Much of this binding site is made of glycine, alanine, valine and leucine, whose side chains offer no hydrogen bonds, while a few polar and charged groups lie among them. A binder has to cover that surface without stranding polar groups away from water. The target is a bacterial DUF1232 domain-containing protein, and the binder is a 67-residue helical miniprotein. All structures and binding outcomes here come from computation, not measurement.

Target sequence: MSFVAPDYRAELRRFVHGYAGAHQDAILRAGDVFDFYSSLMTDERVRGDARGLVAAVLAYFVVPDDVLPEEDLGPYGLLDDLFLAAHVFRMLRRQLAPEVIADAWAEDDEITKVMDVVYSESRGALGKLRRDVLRVAGLS

Starting binder sequence: MTIAESIVKKFRDNPGGAKYFEFFVNQFPDEDIIDELAEIFIEYPSPDDSEETKKLKKKLKEFLKER

Predicted complex (target, then binder):
């Protein structure tokens, strides 16, 4: 059985489209980051603990959050999702071959630079809330 | 609590979580982690599953049986 539901990826990109404001350099990349994790999820070379981490990031995006609720904050509310994604990326760089990471990244710019911006911006915005994000995601 | 258990908890503790979990499973149906998550979802301790959750548990049991 398959879903007839709308494509979450397209909904995410539509949600952030045109966002201008605090942390926009990270927020506008949410679709690219989600696509990266989606590609890793279906890659046979991603196994074991790494697959669990990838699944955790995707699940965090899909389920509406209570840490930064998007209903109240608009696209700003994606900063906890983005923090988790950037945090996990740093773990995955130590676990996955560079080729696996490169193959999953569909954009023309360098993923490391993108993820550094996402990490820096989201970390700054969340402050102490980073502990809550990691706890909810099962990483602490 | 494992990463897999934390993932399922996020779905099970959220209103409408069954809908989100079914969507998630259908996006990645052929992954070993999905079987683990489905098993945990079915066994998740909850005294009062919604009708939507009960319906999904039935679908997940069929899904696992066919694999």
């Amino acid at each position: 059985m398959s879903f007839v539901a709308p494509d979450y990826r397209a909904e995410l990109r539509r949600f952030v489209h045109g966002y201008a404001g605090a942390h926009q350099d990270a927020i506008l990349r949410a679709g690219d980051v989600f696509d990266f994790y989606s590609s890793l999820m279906t890659d046979e070379r991603v196994r074991g603990d790494a697959r669990g981490l990838v699944a955790a990031v995707l699940a965090y995006f899909v389920v509406p959050d209570d840490v930064l609720p998007e209903e109240d904050l608009g696209p700003y509310g994606l900063l906890d999702d983005l923090f988790l994604a950037a945090h996990v990326f740093r773990m995955l760089r130590r676990q996955l071959a560079p080729e696996v990471i490169a193959d999953a990244w569909a954009e023309d710019d360098e993923i490391t630079k993108v993820m550094d911006v996402v990490y820096s911006e989201s970390r700054g915005a969340l402050g102490k809330l980073r502990r809550d994000v990691l706890r909810v995601a099962g990483l602490s | 609590m494992t990463i897999a258990e934390s993932i399922v908890k996020k779905f099970r503790d959220n209103p409408g979580g069954a809908k989100y979990f079914e969507f998630f499973v259908n996006q990645f149906p052929d992954e070993d982690i999905i079987d683990e998550l489905a098993e945990i979802f079915i066994e998740y301790p909850s005294p009062d599953d919604s009708e939507e959750t009960k319906k999904l548990k039935k679908k997940l049991k069929e899904f696992l049986k066919e694999r």

Each step mutates the binder and compares the result with the baseline, the best design so far.

Step 1, p.Phe24Pro, is predicted to be severely deleterious. In the binder's second helix, Phe24 rests on target Ala55, Leu58 and Ala59; with proline, no reliable binding pose emerges. Proline lacks both the large ring and the backbone NH that a helix uses, so packing and fold may suffer together.

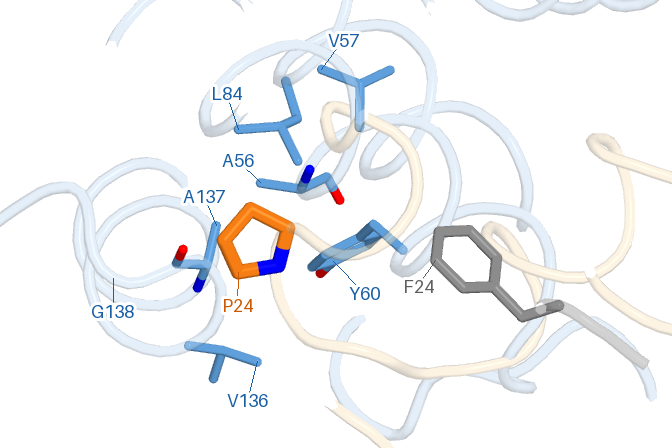
Mutation p.Phe24Pro, with the variant laid onto the earlier design's pose, shows the old side chain in gray, the new in orange and target residues, including Ala56, Tyr60 and Val136, in blue. Each close-up shows one of several predicted models, with close polar atoms joined by dashes; the discussion ignores those that don't recur across predictions.

In step 2, p.Lys10Trp with p.Asn14Val, the modelled interaction gets much weaker. Lys10, in the first helix, lies against target Tyr60 and Val63 and forms a salt bridge with Asp65. Tryptophan adds target Ala59 and Val136 but gives up the bridge, while loop position 14 stays on target Val63. Lost polar character may outweigh the added packing, though neither mutation can be singled out.

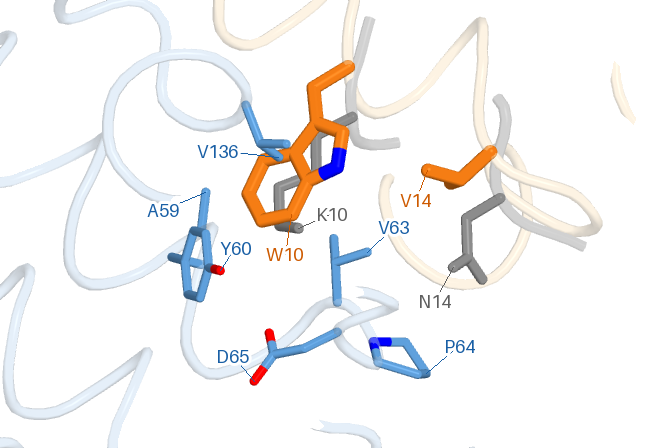
Mutations p.Lys10Trp and p.Asn14Val appear with target Tyr60, Val63, Asp65 and Val136.

Step 3 introduces p.Phe28Arg, which is computed to be highly unfavorable. The loop residue Phe28 covers target Met41, Thr42 and Leu58, and the arginine variant cannot be placed with confidence. Burying a charge against this largely nonpolar patch is probably costly.

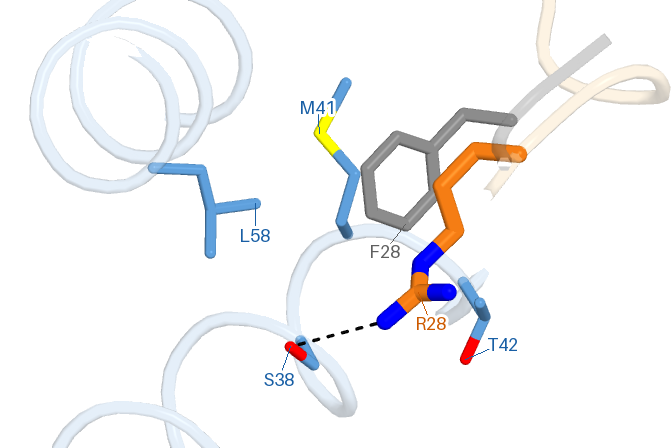
Mutation p.Phe28Arg is shown with target Ser38, Met41, Thr42 and Leu58.

Step 4 pairs p.Phe23Asn with p.Glu31Phe and is predicted to be neutral. In the second helix, Phe23 contacts target Phe3 and Tyr8, whereas asparagine only grazes Pro6. Loop position 31 trades a salt bridge with target Arg51 for packing against Thr42. Either the old contacts matter little or gains and losses cancel. The baseline is unchanged.

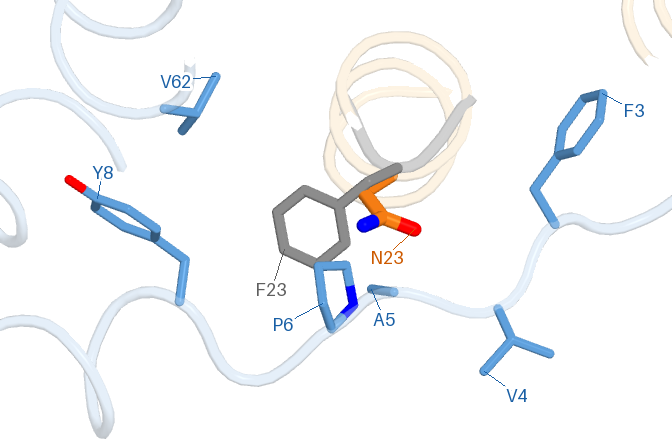
Mutation p.Phe23Asn is shown with target Phe3, Pro6 and Tyr8.

The mutations of step 5, p.Phe24Val and p.Asn26Glu, are predicted to diminish binding sharply. No dependable pose remains. Asn26 has no lasting contact to lose, so removing the ring from target Ala55, Leu58 and Ala59 is a natural suspect, but the new charge in the second helix could also contribute.

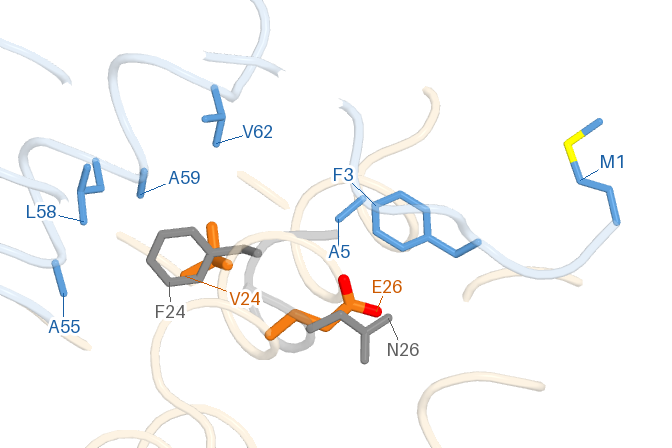
Mutations p.Phe24Val and p.Asn26Glu appear with target Phe3, Ala55, Leu58 and Ala59.

With p.Ile33Phe in step 6, the modelled interaction gets weaker. Ile33, in the third helix, touches target Met41 and Arg51, and phenylalanine extends this to Gly52 and Ala55. Elsewhere, binder Asn26 gains a hydrogen bond to the backbone of target Phe3, but binder Lys10 loses its salt bridge to target Asp65. The larger ring may shift the whole binder.

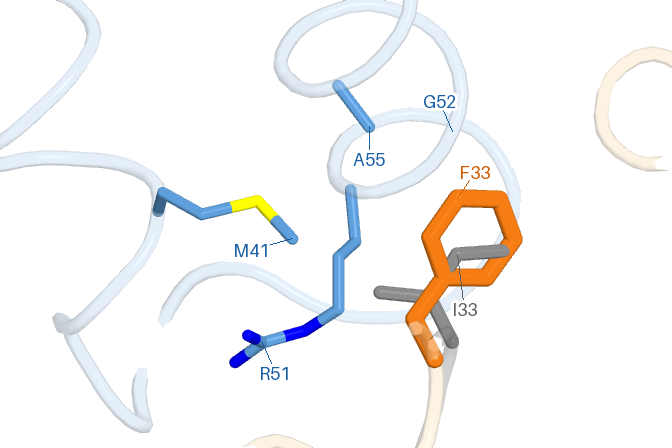
Mutation p.Ile33Phe is shown with target Met41, Arg51, Gly52 and Ala55.

Step 7 combines p.Ile3Leu and p.Phe23Leu, and is predicted to boost binding. In the first helix, Leu3 keeps isoleucine's contacts with target Gly52, Leu53 and Ala56 and also reaches Gly138 and Leu139. Leu23 stays on target Tyr8 and exchanges Phe3 for Val62. Branching farther from the backbone may let Leu3 fit better, although the credit cannot be divided. Both mutations enter the baseline.

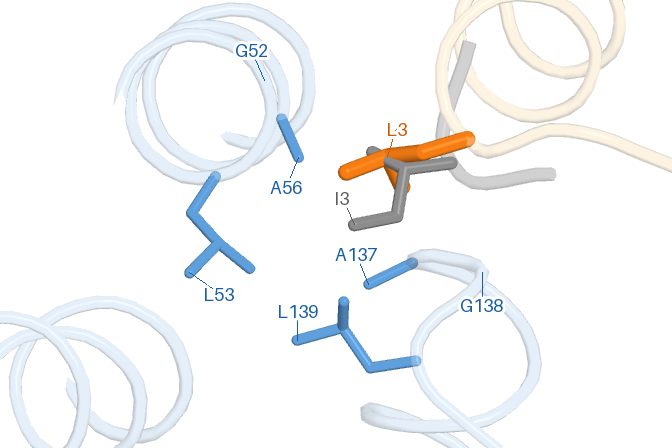
Mutation p.Ile3Leu is shown with target Gly52, Leu53, Ala56, Gly138 and Leu139.

In step 8, p.Phe28Tyr is computed to be favorable. The ring still lies on target Ser38, Met41 and Leu58, touches Thr42, and now makes a hydrogen bond to Ser38. The added hydroxyl apparently finds a partner while preserving the nonpolar cover, which seems to outweigh some packing lost at binder positions 23 and 24. Tyr28 is carried forward.

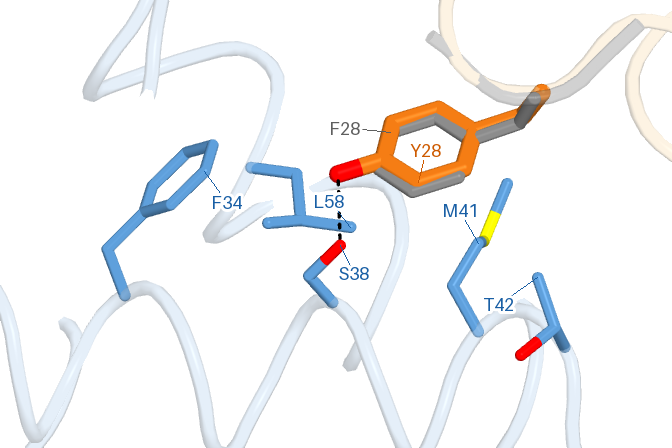
Mutation p.Phe28Tyr is shown with target Phe34, Ser38, Met41 and Leu58.

Step 9, p.Lys10Arg with p.Asn14His, is predicted to be beneficial. Arginine keeps the positive charge and the contacts with target Tyr60 and Val63, and extends to Val136. Histidine stays on target Val63 and adds Pro64, hydrogen bonding to its backbone. Both plausibly suit a region where nonpolar side chains adjoin exposed backbone and aspartates, though either could supply the gain. The pair joins the baseline.

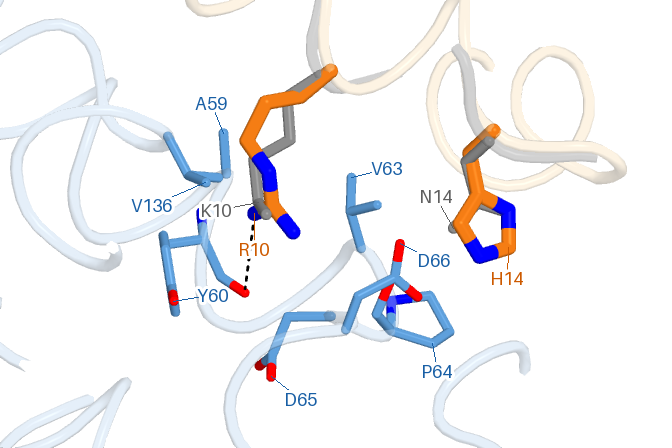
Mutations p.Lys10Arg and p.Asn14His appear with target Tyr60, Val63, Pro64, Asp66 and Val136.

Step 10 makes p.Phe24Val alone, and the modelled interaction gets weaker. Valine loses target Leu58 and Ala59 and touches only Val62. It seems too short to replace the ring, so being nonpolar is not enough here. The loss is milder than in step 5, but the baseline differs too, so the gap cannot simply be assigned to Glu26.

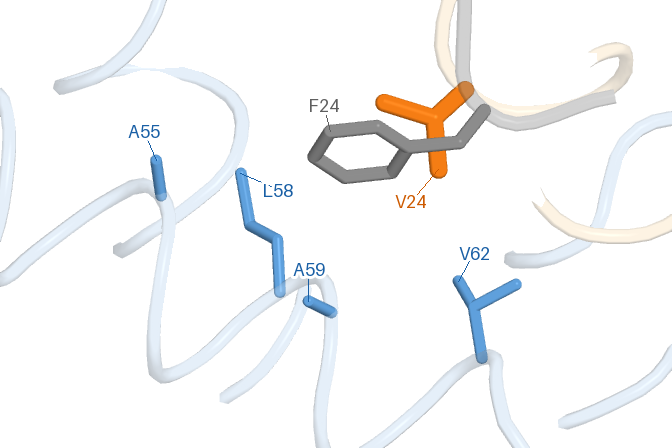
Mutation p.Phe24Val is shown with target Ala55, Leu58, Ala59 and Val62.

In step 11, p.Tyr28Ala is predicted to be strongly deleterious. Alanine retains only target Met41, giving up Leu58 and both the packing and the hydrogen bond at Ser38. Together with the arginine result, this suggests that the patch needs a large, uncharged side chain.

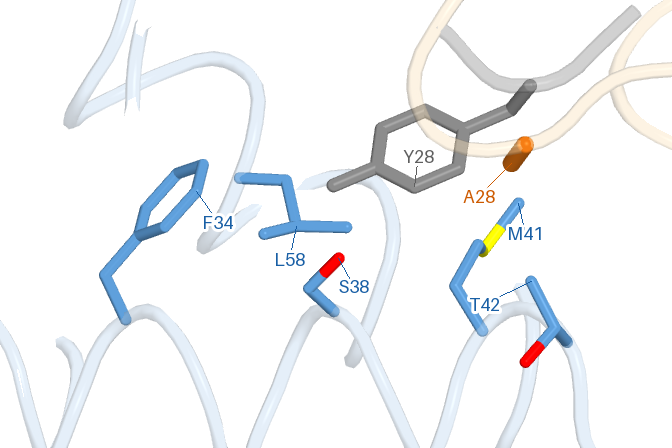
Mutation p.Tyr28Ala is shown with target Ser38, Met41 and Leu58.

Step 12 joins p.Leu3Phe to p.Ile33Glu and is computed to be very unfavorable. Neither the contacts of Leu3 around target Gly52 nor those of Ile33 with Met41 and Arg51 can be traced, because the pose becomes uncertain. Added bulk at position 3 or a charge beside the target methionine could be responsible.

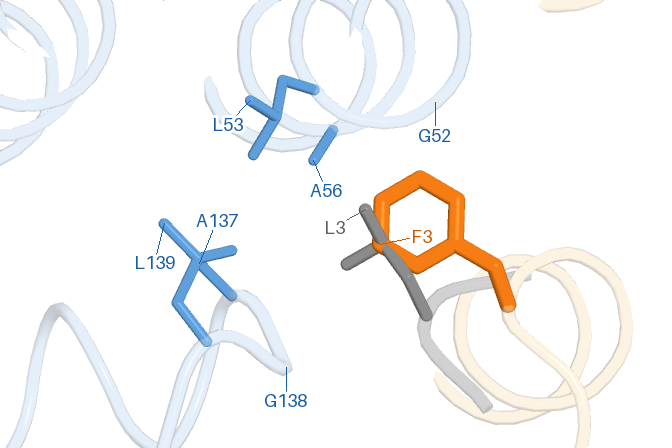
Mutation p.Leu3Phe is shown with target Gly52, Leu53, Ala56 and Leu139.

With p.Lys19Gln in step 13, the modelled interaction is essentially unchanged. Lys19, in the second helix, touches target Val4, while glutamine holds no consistent contact. Binder Gln27 gains a hydrogen bond to the backbone of target Pro6. The lysine's contact looks dispensable, but the baseline stays as it is.

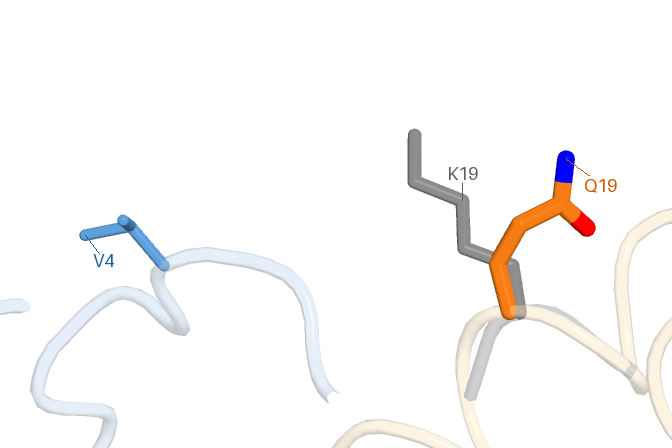
Mutation p.Lys19Gln is shown with target Val4.

Step 14, p.Phe24Tyr with p.Asp32Phe, is predicted to diminish binding. Tyr24 keeps target Leu58 and Ala59, adds Val62 and hydrogen bonds to the backbone of Ala55. In the third helix, Asp32 only brushes target Arg51, and phenylalanine finds no steady partner. The contacts do not readily explain the loss; a partly buried hydroxyl or the removal of a negative charge near that arginine might.

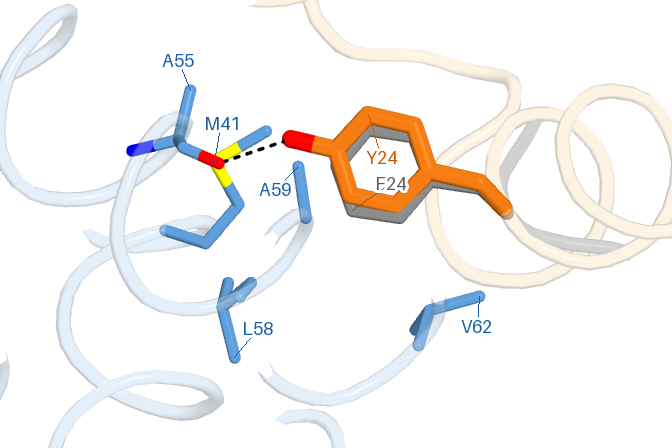
Mutation p.Phe24Tyr is shown with target Ala55, Leu58, Ala59 and Val62.

Step 15 isolates p.Leu3Phe, and the modelled interaction gets far weaker. The ring holds on to target Gly52 and Leu53 but loses Ala56, Gly138 and Leu139. Although larger, it touches less, probably because a flat, rigid group cannot settle where leucine does. This mutation could therefore account for much of the loss in step 12.

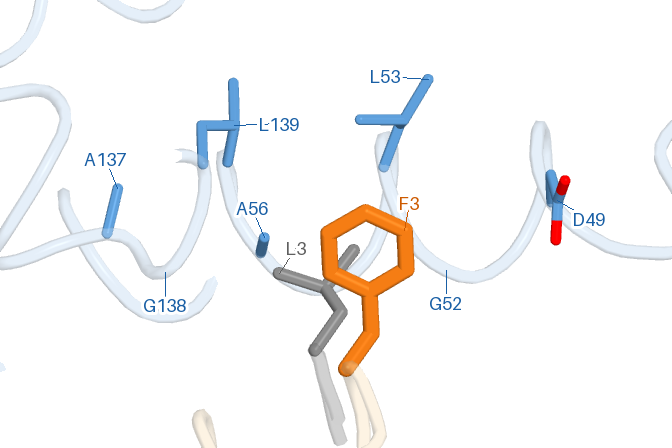
Mutation p.Leu3Phe is shown with target Asp49, Gly52, Leu53, Ala56 and Leu139.

In step 16, p.Leu3Asn is computed to be highly unfavorable. Of leucine's contacts, only target Gly52 survives. Asparagine branches much as leucine does, but its polar amide is presumably a poor match for target Leu53, Ala56 and Leu139.

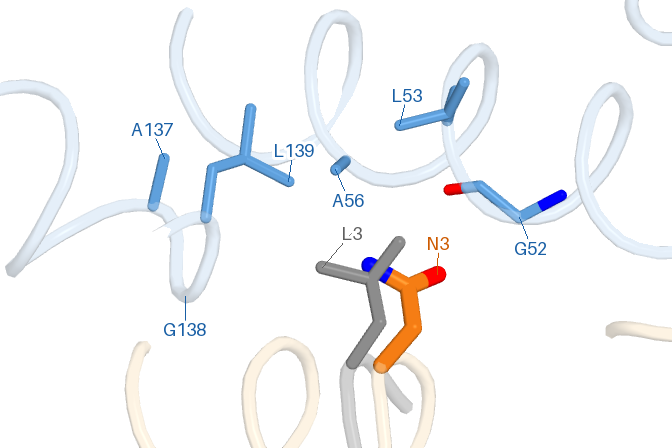
Mutation p.Leu3Asn is shown with target Gly52, Leu53, Ala56 and Leu139.

Step 17, p.Leu3Thr, is predicted to be deleterious, though less so than asparagine. Threonine likewise keeps only target Gly52, so the contacts do not explain the difference. Its methyl group may preserve some nonpolar character, while the side chain is too short to reach target Gly138 and Leu139.

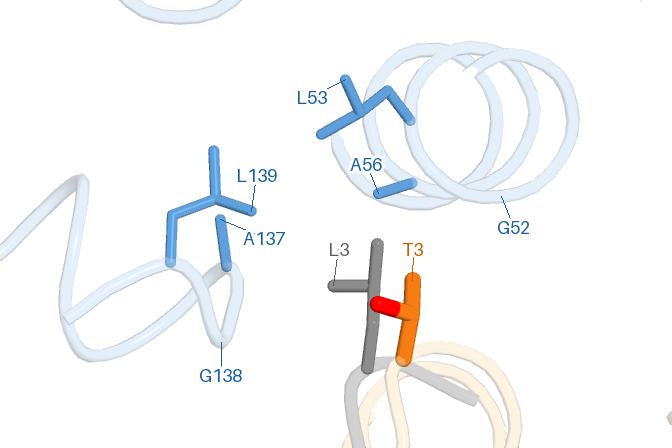
Mutation p.Leu3Thr is shown with target Gly52, Ala56, Gly138 and Leu139.

In step 18, p.Gln27Met is predicted to boost binding. Gln27, in the second helix, only skims target Pro6 and Tyr8, whereas methionine settles against Tyr8 and Phe34. A flexible, sulfur-containing chain probably suits these aromatic rings better than an amide does. Binder Glu22 and Asn26 also gain contact with target Phe3, and binder Leu23 with target Pro6. Met27 is kept.

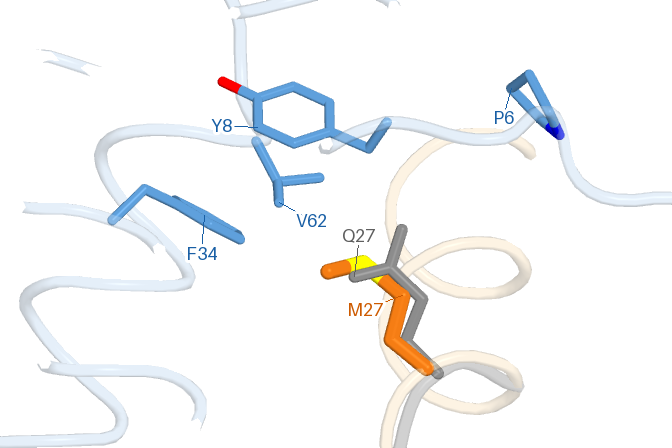
Mutation p.Gln27Met is shown with target Pro6, Tyr8, Phe34 and Val62.

This is the best design overall, carrying p.Ile3Leu, p.Lys10Arg, p.Asn14His, p.Phe23Leu, p.Gln27Met and p.Phe28Tyr. Its interface is modelled with confidence, and its predicted binding is far stronger than that of the start.

Final binder sequence: MTLAESIVKRFRDHPGGAKYFELFVNMYPDEDIIDELAEIFIEYPSPDDSEETKKLKKKLKEFLKER

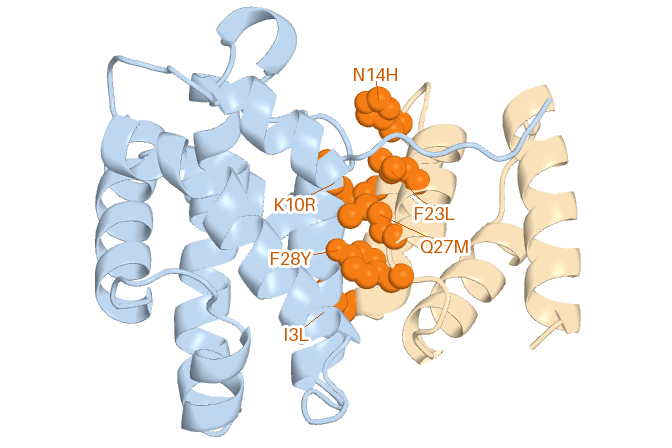
The whole final complex has the target in pale blue and the binder in pale orange, with side chains that differ from the start as orange spheres.

For this target, the predictions favor closely fitted side chains at binder positions 3, 24 and 28. Position 3 prefers leucine, spanning target Gly52, Leu53, Ala56, Gly138 and Leu139. Position 24 prefers phenylalanine on target Leu58 and Ala59. Position 28 prefers tyrosine, covering target Met41 and Leu58 while hydrogen bonding to Ser38. Beside these, methionine at 27 suits target Tyr8 and Phe34, and isoleucine at 33 suits target Met41 and Arg51.

Around that core, the predictions favor Arg10 and His14 as a pair along target Val63 and Pro64, with the arginine forming a salt bridge to target Asp66 in the final model. Position 19 appears tolerant, and 23 and 31 may be too. The choices to avoid are phenylalanine or small polar residues at 3, proline or valine at 24, arginine or alanine at 28, and phenylalanine at 33. Extra contacts do not by themselves promise stronger predicted binding; each side chain has to match the shape and polarity of the patch it covers.